Client: The target is a histidine triad (HIT) family protein from the Terrabacteria group.

Its sequence is: MISHAPVGYLCPFCRNIRTGAGEHPLEIIYRDADVFVKLNPKWRPSNPGSVLVVPVRHYENIFDLPVELGVPIQRAARAAALAMKSAFGCQGVSTRQHNEPAGNQDVWHYHVHGIPRWHGDDYYRQSGTMAPTEDVRRRADQLREAWPLGS

The starting minibinder is: GLSKEELDAADDALDEYILMMMANIFKYYEQQLKESLGKNDEEELKHYQSKMAELLSDYEQFERLREERIARR

Structure prediction before any mutation:
């Protein structure tokens, strides 16, 4: 199996989850032993507040990921979708997962996108844009508050 | 809640993480551009040129937003 990560790849998701004692990244909404969920800093303008569901351990893509992690990943994606509907009032949720460069993977650590959707949002004709950092933080706060118990 | 200083520090830390992510993606695209040229693969070269242009546009937008936030302190 071919790795697409450059030599010496500094995985941003691994770094994100390994923050030092005493500080907690405010963009992370949920964390357990298997997965964490965070805000994406880049959203399509009509779909703000998109999230990433990320295994805590480093697996590059769908071919590396242990099948057993499918359950906790799906559970977290479902919880994130419920939180989005409650916090953002979206009318639907899309999930997407990308593998390898031809599959539009940009970060060499498996992750599932959760995207809030509205009727007429024209999602497939938009491009993502960088979100203001304080908006990422505020949306993370909203999703934490709305996070379903016992998911 | 968090004090103004704590929120500012948290936003600065998030900025640093985003910049690290962009730098890693830049290194990857740079490597792929070099490899595509060495192979004379015109379609692959065009693909990574487009991805690099997108990344540079993202970086410019990010820096503009970041500068505006810092200026308001």
């Amino acid at each position: 199996m071919i790795s697409h990560a450059p030599v010496g790849y500094l995985c941003p998701f691994c770094r994100n989850i390994r923050t030092g004692a005493g500080e907690h990244p405010l963009e992370i909404i949920y964390r357990d032993a298997d997965v964490f969920v965070k805000l994406n800093p880049k959203w399509r303008p009509s779909n703000p507040g998109s999230v990433l569901v990320v295994p805590v351990r480093h697996y590059e893509n769908i071919f590396d990921l242990p099948v057993e992690l499918g359950v906790p990943i799906q559970r977290a994606a479902r919880a994130a979708a419920l939180a989005m509907k409650s916090a953002f009032g979206c009318q639907g949720v899309s999930t997407r997962q990308h593998n390898e460069p031809a599959g539009n993977q940009d970060v060499w650590h498996y992750h599932v996108h959760g995207i809030p959707r509205w009727h007429g949002d024209d999602y497939y004709r938009q491009s993502g844009t960088m979100a203001p950092t304080e908006d990422v933080r505020r949306r993370a706060d909203q999703l934490r508050e709305a996070w379903p118990l016992g998911s | 809640g968090l004090s103004k200083e704590e929120l500012d520090a948290a936003d600065d830390a998030l900025d640093e993480y985003i910049l690290m992510m962009m730098a890693n993606i830049f290194k990857y695209y740079e490597q792929q551009l070099k490899e595509s040229l060495g192979k004379n693969d015109e379609e692959e070269l065009k693909h990574y040129q487009s991805k690099m242009a997108e990344l540079l546009s993202d970086y410019e937008q990010f820096e503009r937003l970041r500068e505006e936030r810092i200026a308001r302190r």

Consultant: Every structure and binding verdict here comes from computation, not from experiment.

Client: Is the binder with Leu2→Ile/Ile18→Glu an improvement over the starting design?

Consultant: No, it's predicted to be a large step backward, so the start remains our baseline. Binder Leu2 originally rests against target Leu26, and Ile18, in the first helix, against target Pro41. The candidate cannot be placed reliably on the target. Burying a charge beside proline may be the trouble, but the two swaps aren't separated.

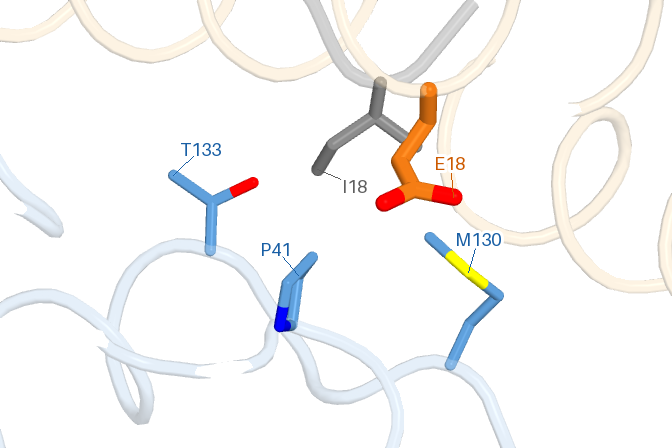
Ile18→Glu, with the old side chain in gray, the new one in orange, and target Pro41, Met130 and Thr133 in blue. Each close-up shows one of several predicted models, with close polar atoms joined by dashes; the discussion ignores those that don't recur across predictions.

Client: Is binding enhanced by Ala13→Asp?

Consultant: No, predicted binding is essentially unaltered, and the baseline stays. Neither side chain at this first-helix position keeps steady contact with the target, which may explain the indifference.

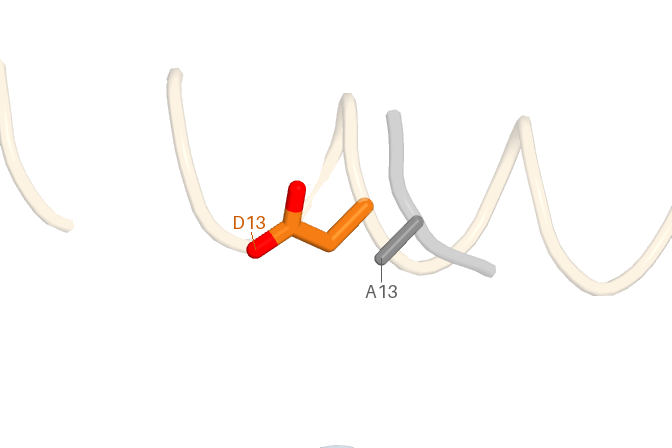
Ala13→Asp, with no target residue near enough to draw.

Client: Would Lys27→Leu make a stronger or weaker binder?

Consultant: Stronger, by prediction, and it becomes the baseline. Neither residue holds a contact with the target, so the interface doesn't explain the gain. Leucine suits helices and might stabilize the binder's first one, but that is conjecture.

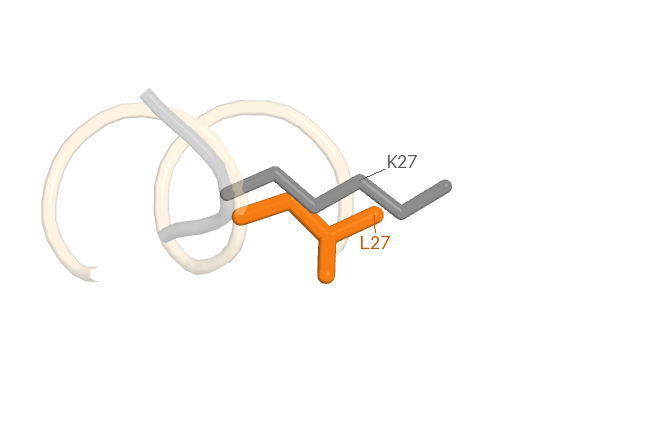
Lys27→Leu, with no target residue within drawing range.

Client: Does Ala10→Asp/Asp11→Asn improve on that baseline?

Consultant: No, it's a large computed setback. Binder position 10 still touches target Leu26, but now sets a charge against that hydrophobic side chain. Position 11 keeps target Thr133 and loses its salt bridge to Arg137, while binder Tyr17 loses a hydrogen bond to the backbone of target Pro12. Either swap could be responsible.

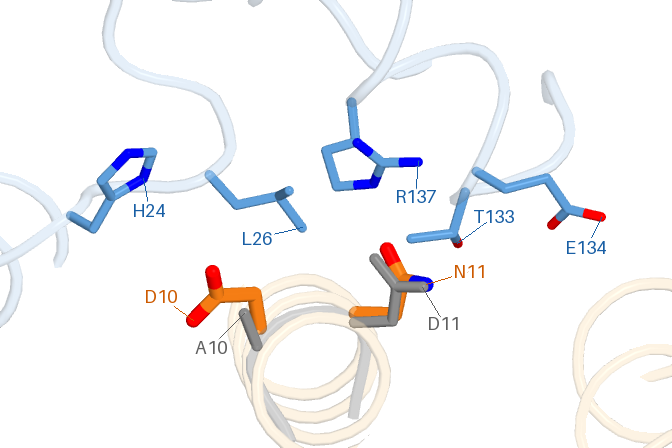
Ala10→Asp/Asp11→Asn beside target His24, Leu26, Thr133, Glu134 and Arg137.

Client: Does Gln61→Phe enhance binding?

Consultant: No, predicted binding is diminished. Gln61, in the binder's second helix, lies against target Met130 and hydrogen-bonds to its backbone. Phenylalanine touches target Thr129 and Met130 but cannot make that bond, which probably matters more than the added surface. Binder Leu2 and Leu65 also lose touch with target His24 and Met130, respectively.

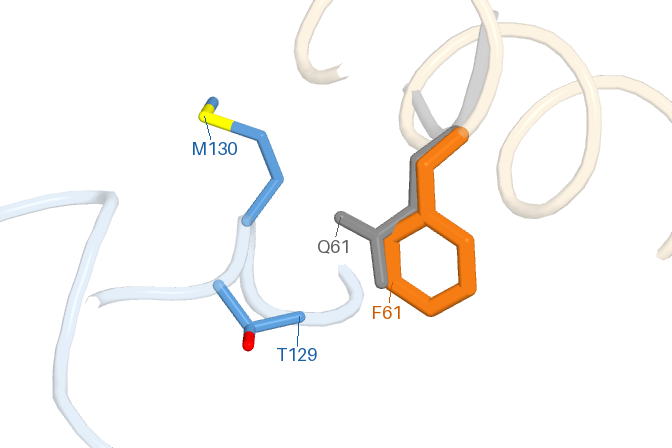
Gln61→Phe beside target Thr129 and Met130.

Client: With Leu2→Ser/Phe26→Ile, would you call the binder stronger or weaker?

Consultant: Weaker, as modelled. Leu2, in the binder's opening loop, leans on target His24, and the small, polar serine finds no lasting partner. Binder position 26 has no steady target contact either way. The lost loop contact is a plausible cause, though an effect of Ile26 on the binder's fold can't be excluded.

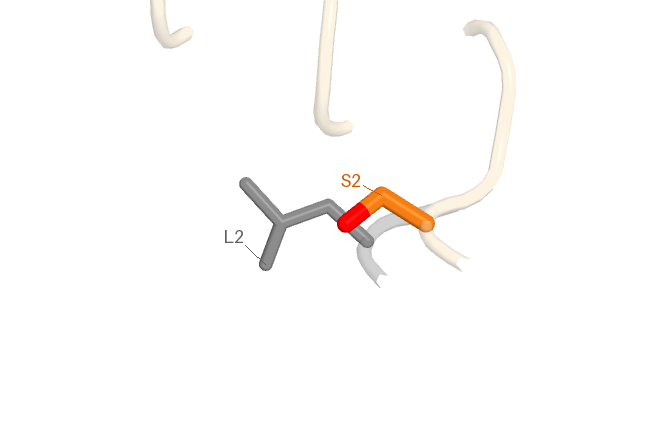
Leu2→Ser, with the old binder laid onto the new pose and no target residue close enough to draw.

Client: Is Gln61→Phe/Arg72→Glu an improvement?

Consultant: No, the prediction is a long step backward. Binder position 61 again loses its hydrogen bond to target Met130, and position 72 gives up a salt bridge with target Glu134. The drop exceeds that of Gln61→Phe alone, suggesting an extra cost for reversing the charge near that acid.

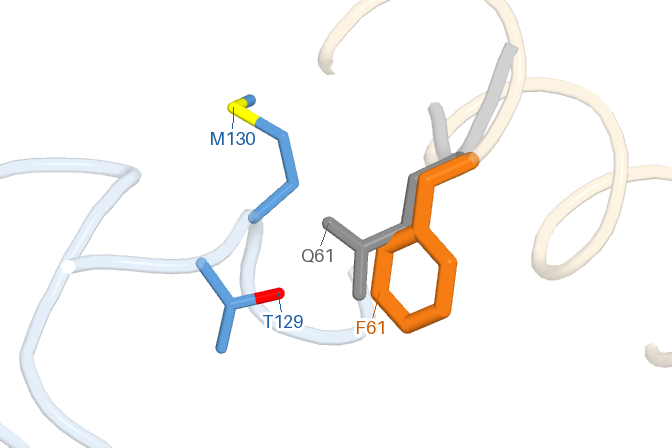
Gln61→Phe in this paired candidate, with target Thr129 and Met130.

Client: Is binding enhanced by Asp58→Glu?

Consultant: No, it's predicted to be greatly diminished. Both acids touch target Lys42 and Met130 and form a salt bridge with the lysine. However, binder Glu54 loses its own bridge to that lysine, and binder Leu2 leaves target His24. Perhaps one extra methylene upsets an arrangement in which two acids share one positive charge.

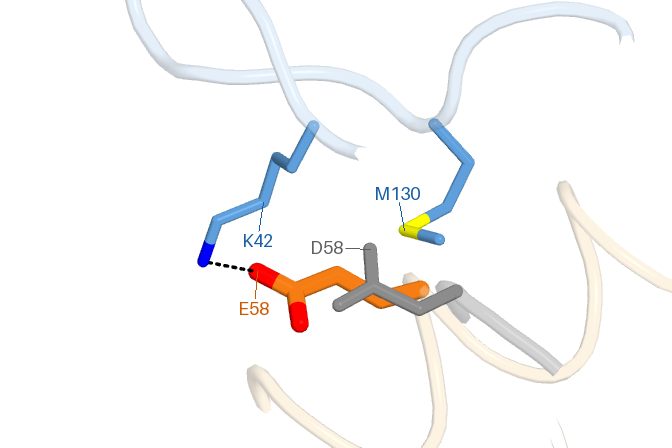
Asp58→Glu beside target Lys42 and Met130.

Client: Would Met21→Gln/Gln31→Asn bind more strongly or more weakly?

Consultant: More weakly, in the model. Binder position 21 still meets target Pro12, but a polar amide probably suits that nonpolar ring less than methionine does. Position 31 also loses a glancing contact with target Pro6, and neither swap can be blamed alone.

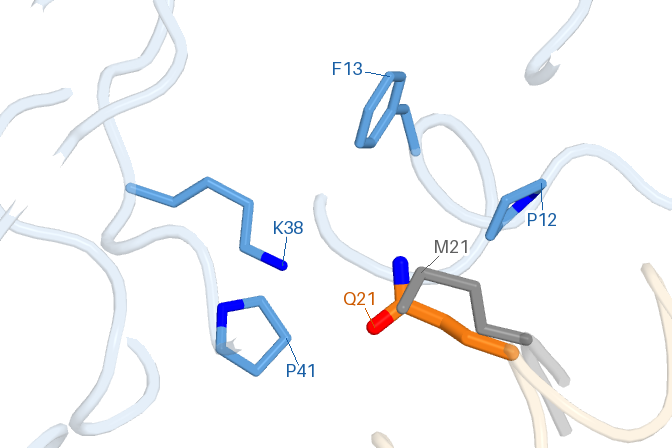
Met21→Gln among target Pro12, Phe13, Lys38 and Pro41.

Client: Is Leu65→His an improvement over the baseline?

Consultant: Yes, a predicted improvement, and it joins Leu27 in the baseline. Leucine at this second-helix position lies against target Met130 and Pro132. Histidine keeps both contacts and adds a hydrogen bond to the Met130 backbone. A ring that can both pack and bond seems to suit this loop, even though binder Met22 and Phe62 lose their packing against it.

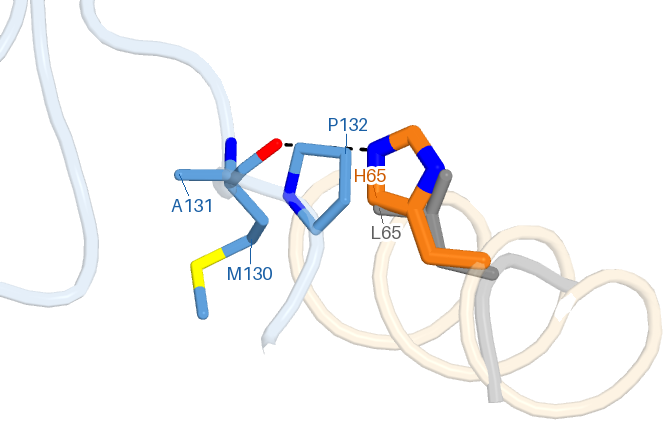
Leu65→His beside target Met130, Ala131 and Pro132.

Client: Does Leu2→Tyr enhance binding?

Consultant: No, computed binding is diminished. In this baseline, binder Leu2 touches both target His24 and Leu26, whereas tyrosine keeps only Leu26. The compact, branched side chain may fit between them better than a long, flat one.

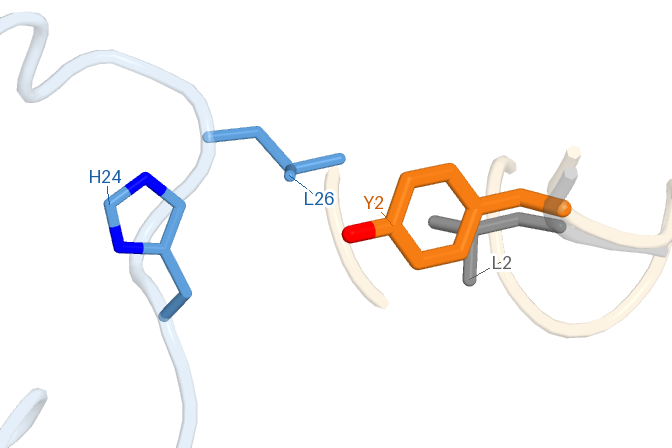
Leu2→Tyr beside target His24 and Leu26.

Client: If Arg69→Met is made, is the result stronger or weaker?

Consultant: Much weaker, by prediction. Binder Arg69 only grazes target Thr133 and Glu134, and methionine settles against Thr133, so direct contacts don't explain so large a drop. Removing a positive charge near target Glu134 may cost a longer-range attraction.

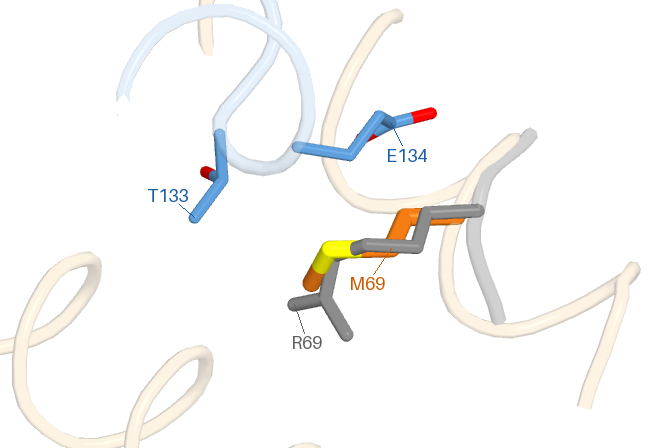
Arg69→Met beside target Thr133 and Glu134.

Client: Does Ile25→Lys improve on the baseline?

Consultant: No, it's predicted to be on par, and isn't carried forward. Binder Ile25 brushes target Asp106 and Val107. Lysine gains a salt bridge with Asp106, but binder Tyr29 loses its hydrogen bond to the same acid, so the changes may cancel.

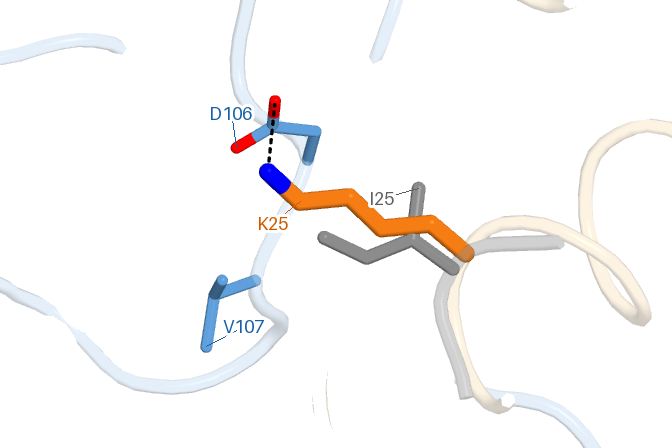
Ile25→Lys beside target Asp106 and Val107.

Client: Is binding enhanced by Met21→Phe/Ile25→Ala?

Consultant: No, it's expected to be diminished. Binder Phe21 keeps target Pro12 and reaches Val107, but Ala25 loses isoleucine's light contacts, and binder Tyr29 again loses its bond to target Asp106. The larger ring apparently doesn't compensate, though each swap's share is unknown.

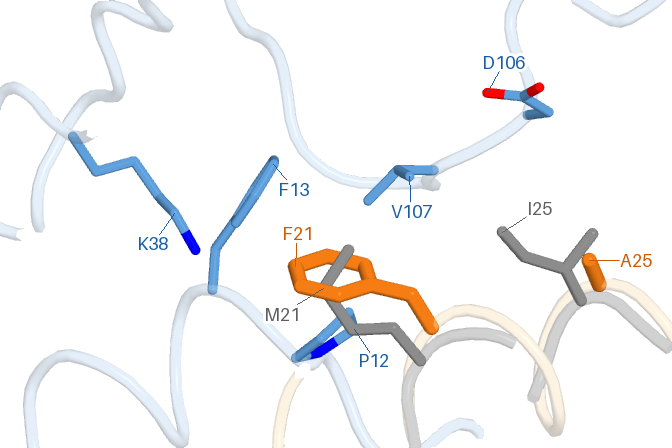
Met21→Phe/Ile25→Ala among target Pro12, Phe13, Lys38, Asp106 and Val107.

Client: Would you call Gln61→Leu/His65→Asp stronger or weaker?

Consultant: Far weaker, as computed. Both hydrogen bonds to the backbone of target Met130 disappear. Binder Leu61 merely skims target Thr129, while Asp65 stays on target Pro132 and bonds to Thr133. Meanwhile, binder Asp11 and Asp15 lose their contacts with that threonine, so the new bonds may come at the first helix's expense.

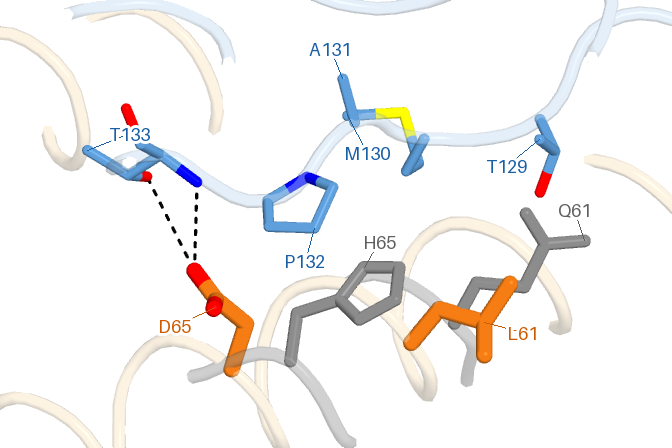
Gln61→Leu/His65→Asp along target Thr129, Met130, Ala131, Pro132 and Thr133.

Client: Is Asp15→Ile an improvement?

Consultant: No, it's a major predicted step backward. Binder Asp15 hydrogen-bonds to target Thr133, which an isoleucine side chain cannot do. No dependable bound arrangement emerges, so the cause is uncertain, but a branched hydrophobic group may fit poorly at this polar spot.

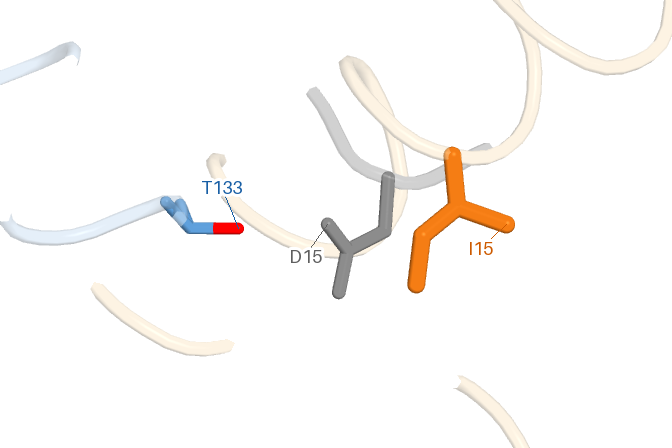
Asp15→Ile beside target Thr133.

Client: Does Ala13→Glu enhance binding?

Consultant: No, modelled binding is diminished. Binder Ala13 lightly touches target Ala21 and Gly22, while glutamate just reaches target Thr19. Such faint contacts explain little. Aspartate is tolerated here in the starting design, so length or the changed baseline may matter more than charge.

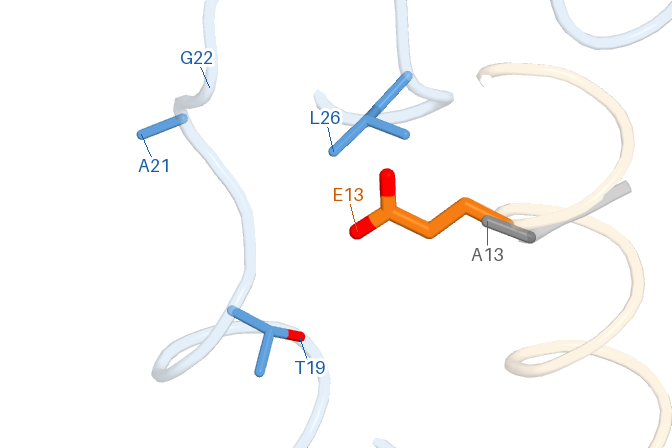
Ala13→Glu near target Thr19, Ala21, Gly22 and Leu26.

Client: Would Asp11→Tyr/Met20→Phe give a stronger or weaker binder?

Consultant: Stronger, by prediction, and both swaps enter the baseline. Binder Tyr11 gives up the salt bridge with target Arg137 but packs against it, keeps Thr133 and adds Leu26 and Glu134. Binder Phe20 retains target Pro12 and Arg15 and adds Leu10. Broader aromatic packing seems to outweigh losing both the bridge and binder Asp15's bond to target Thr133, though neither ring can take sole credit.

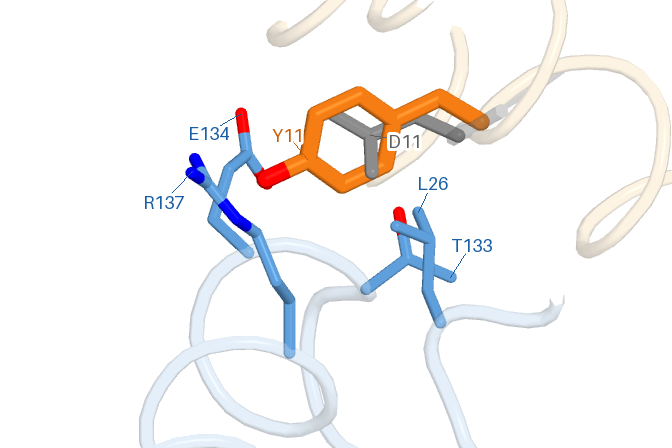
Asp11→Tyr among target Leu26, Thr133, Glu134 and Arg137.

Client: Is Ile18→Pro/Met22→Val an improvement over that baseline?

Consultant: No, it's a computed step backward. Binder Pro18 still meets target Pro41, while Val22 loses methionine's faint touch on target Met130. Binder Leu7, Tyr17 and Met21 each lose a contact, although Tyr11, Leu14 and Asp15 each gain one. Proline lacks the backbone hydrogen a helix relies on, so distortion of the first helix is a reasonable guess.

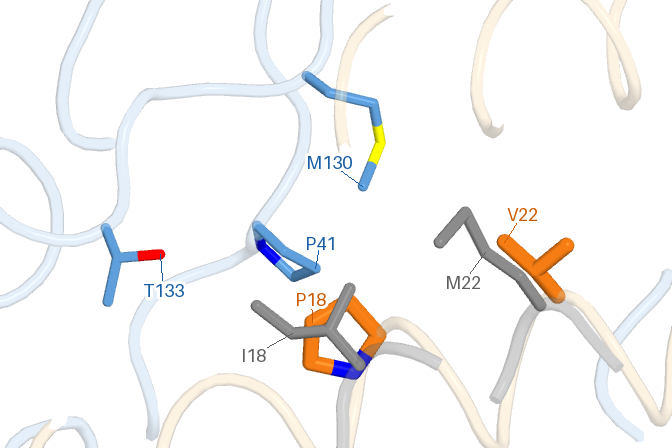
Ile18→Pro/Met22→Val near target Pro41, Met130 and Thr133.

Client: Which design comes out best overall?

Consultant: The one carrying Asp11→Tyr/Met20→Phe/Lys27→Leu/Leu65→His. It is predicted to bind far better than the start, and its interface is modelled with confidence.

Its sequence is: GLSKEELDAAYDALDEYILFMMANIFLYYEQQLKESLGKNDEEELKHYQSKMAELLSDYEQFERHREERIARR

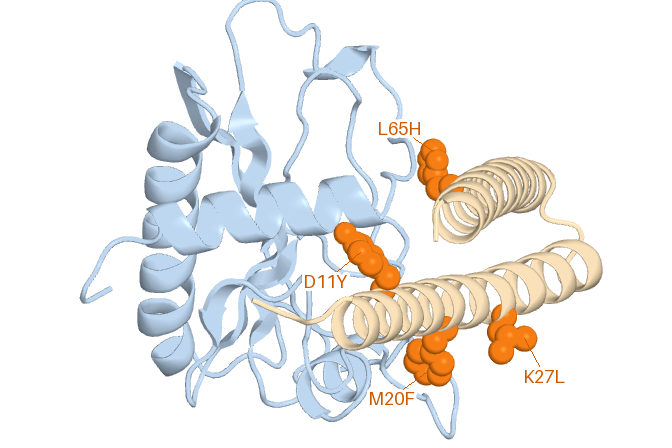
The whole final complex, with the target in pale blue, the binder in pale orange and the side chains that differ from the start as orange spheres.

Client: What does this target want from a binder?

Consultant: The predictions favor a largely hydrophobic face on the first helix. Binder Ala10, Tyr11 and Leu14 gather around target Leu26, with binder Leu7 on target Arg137 and binder Ile18 on target Pro41. Binder Tyr17, Phe20 and Met21 cover target Pro12, and binder Tyr17 and Asn24 hydrogen-bond to the backbone of that loop. Aromatics at 11 and 20 are favored as a pair. At the edges, binder Leu2, Tyr28 and Tyr29 meet target His24, Trp108 and Asp106, respectively, and leucine at 27 helps without a steady contact.

On the second helix, they favor well-placed polar groups. Binder Glu54 and the shorter Asp58 share target Lys42, binder Gln61 and His65 bond to the backbone of target Met130, and binder Arg69 and Arg72 sit by target Glu134.

Single swaps argue against lengthening binder Asp58, putting phenylalanine at 61, methionine at 69 or isoleucine at 15, or using tyrosine at 2 or glutamate at 13. With less certainty, paired swaps argue against acids at 10, 18, 65 and 72, glutamine at 21 and proline within the first helix. A new contact is not enough in these predictions, so weigh it against what its neighbors give up.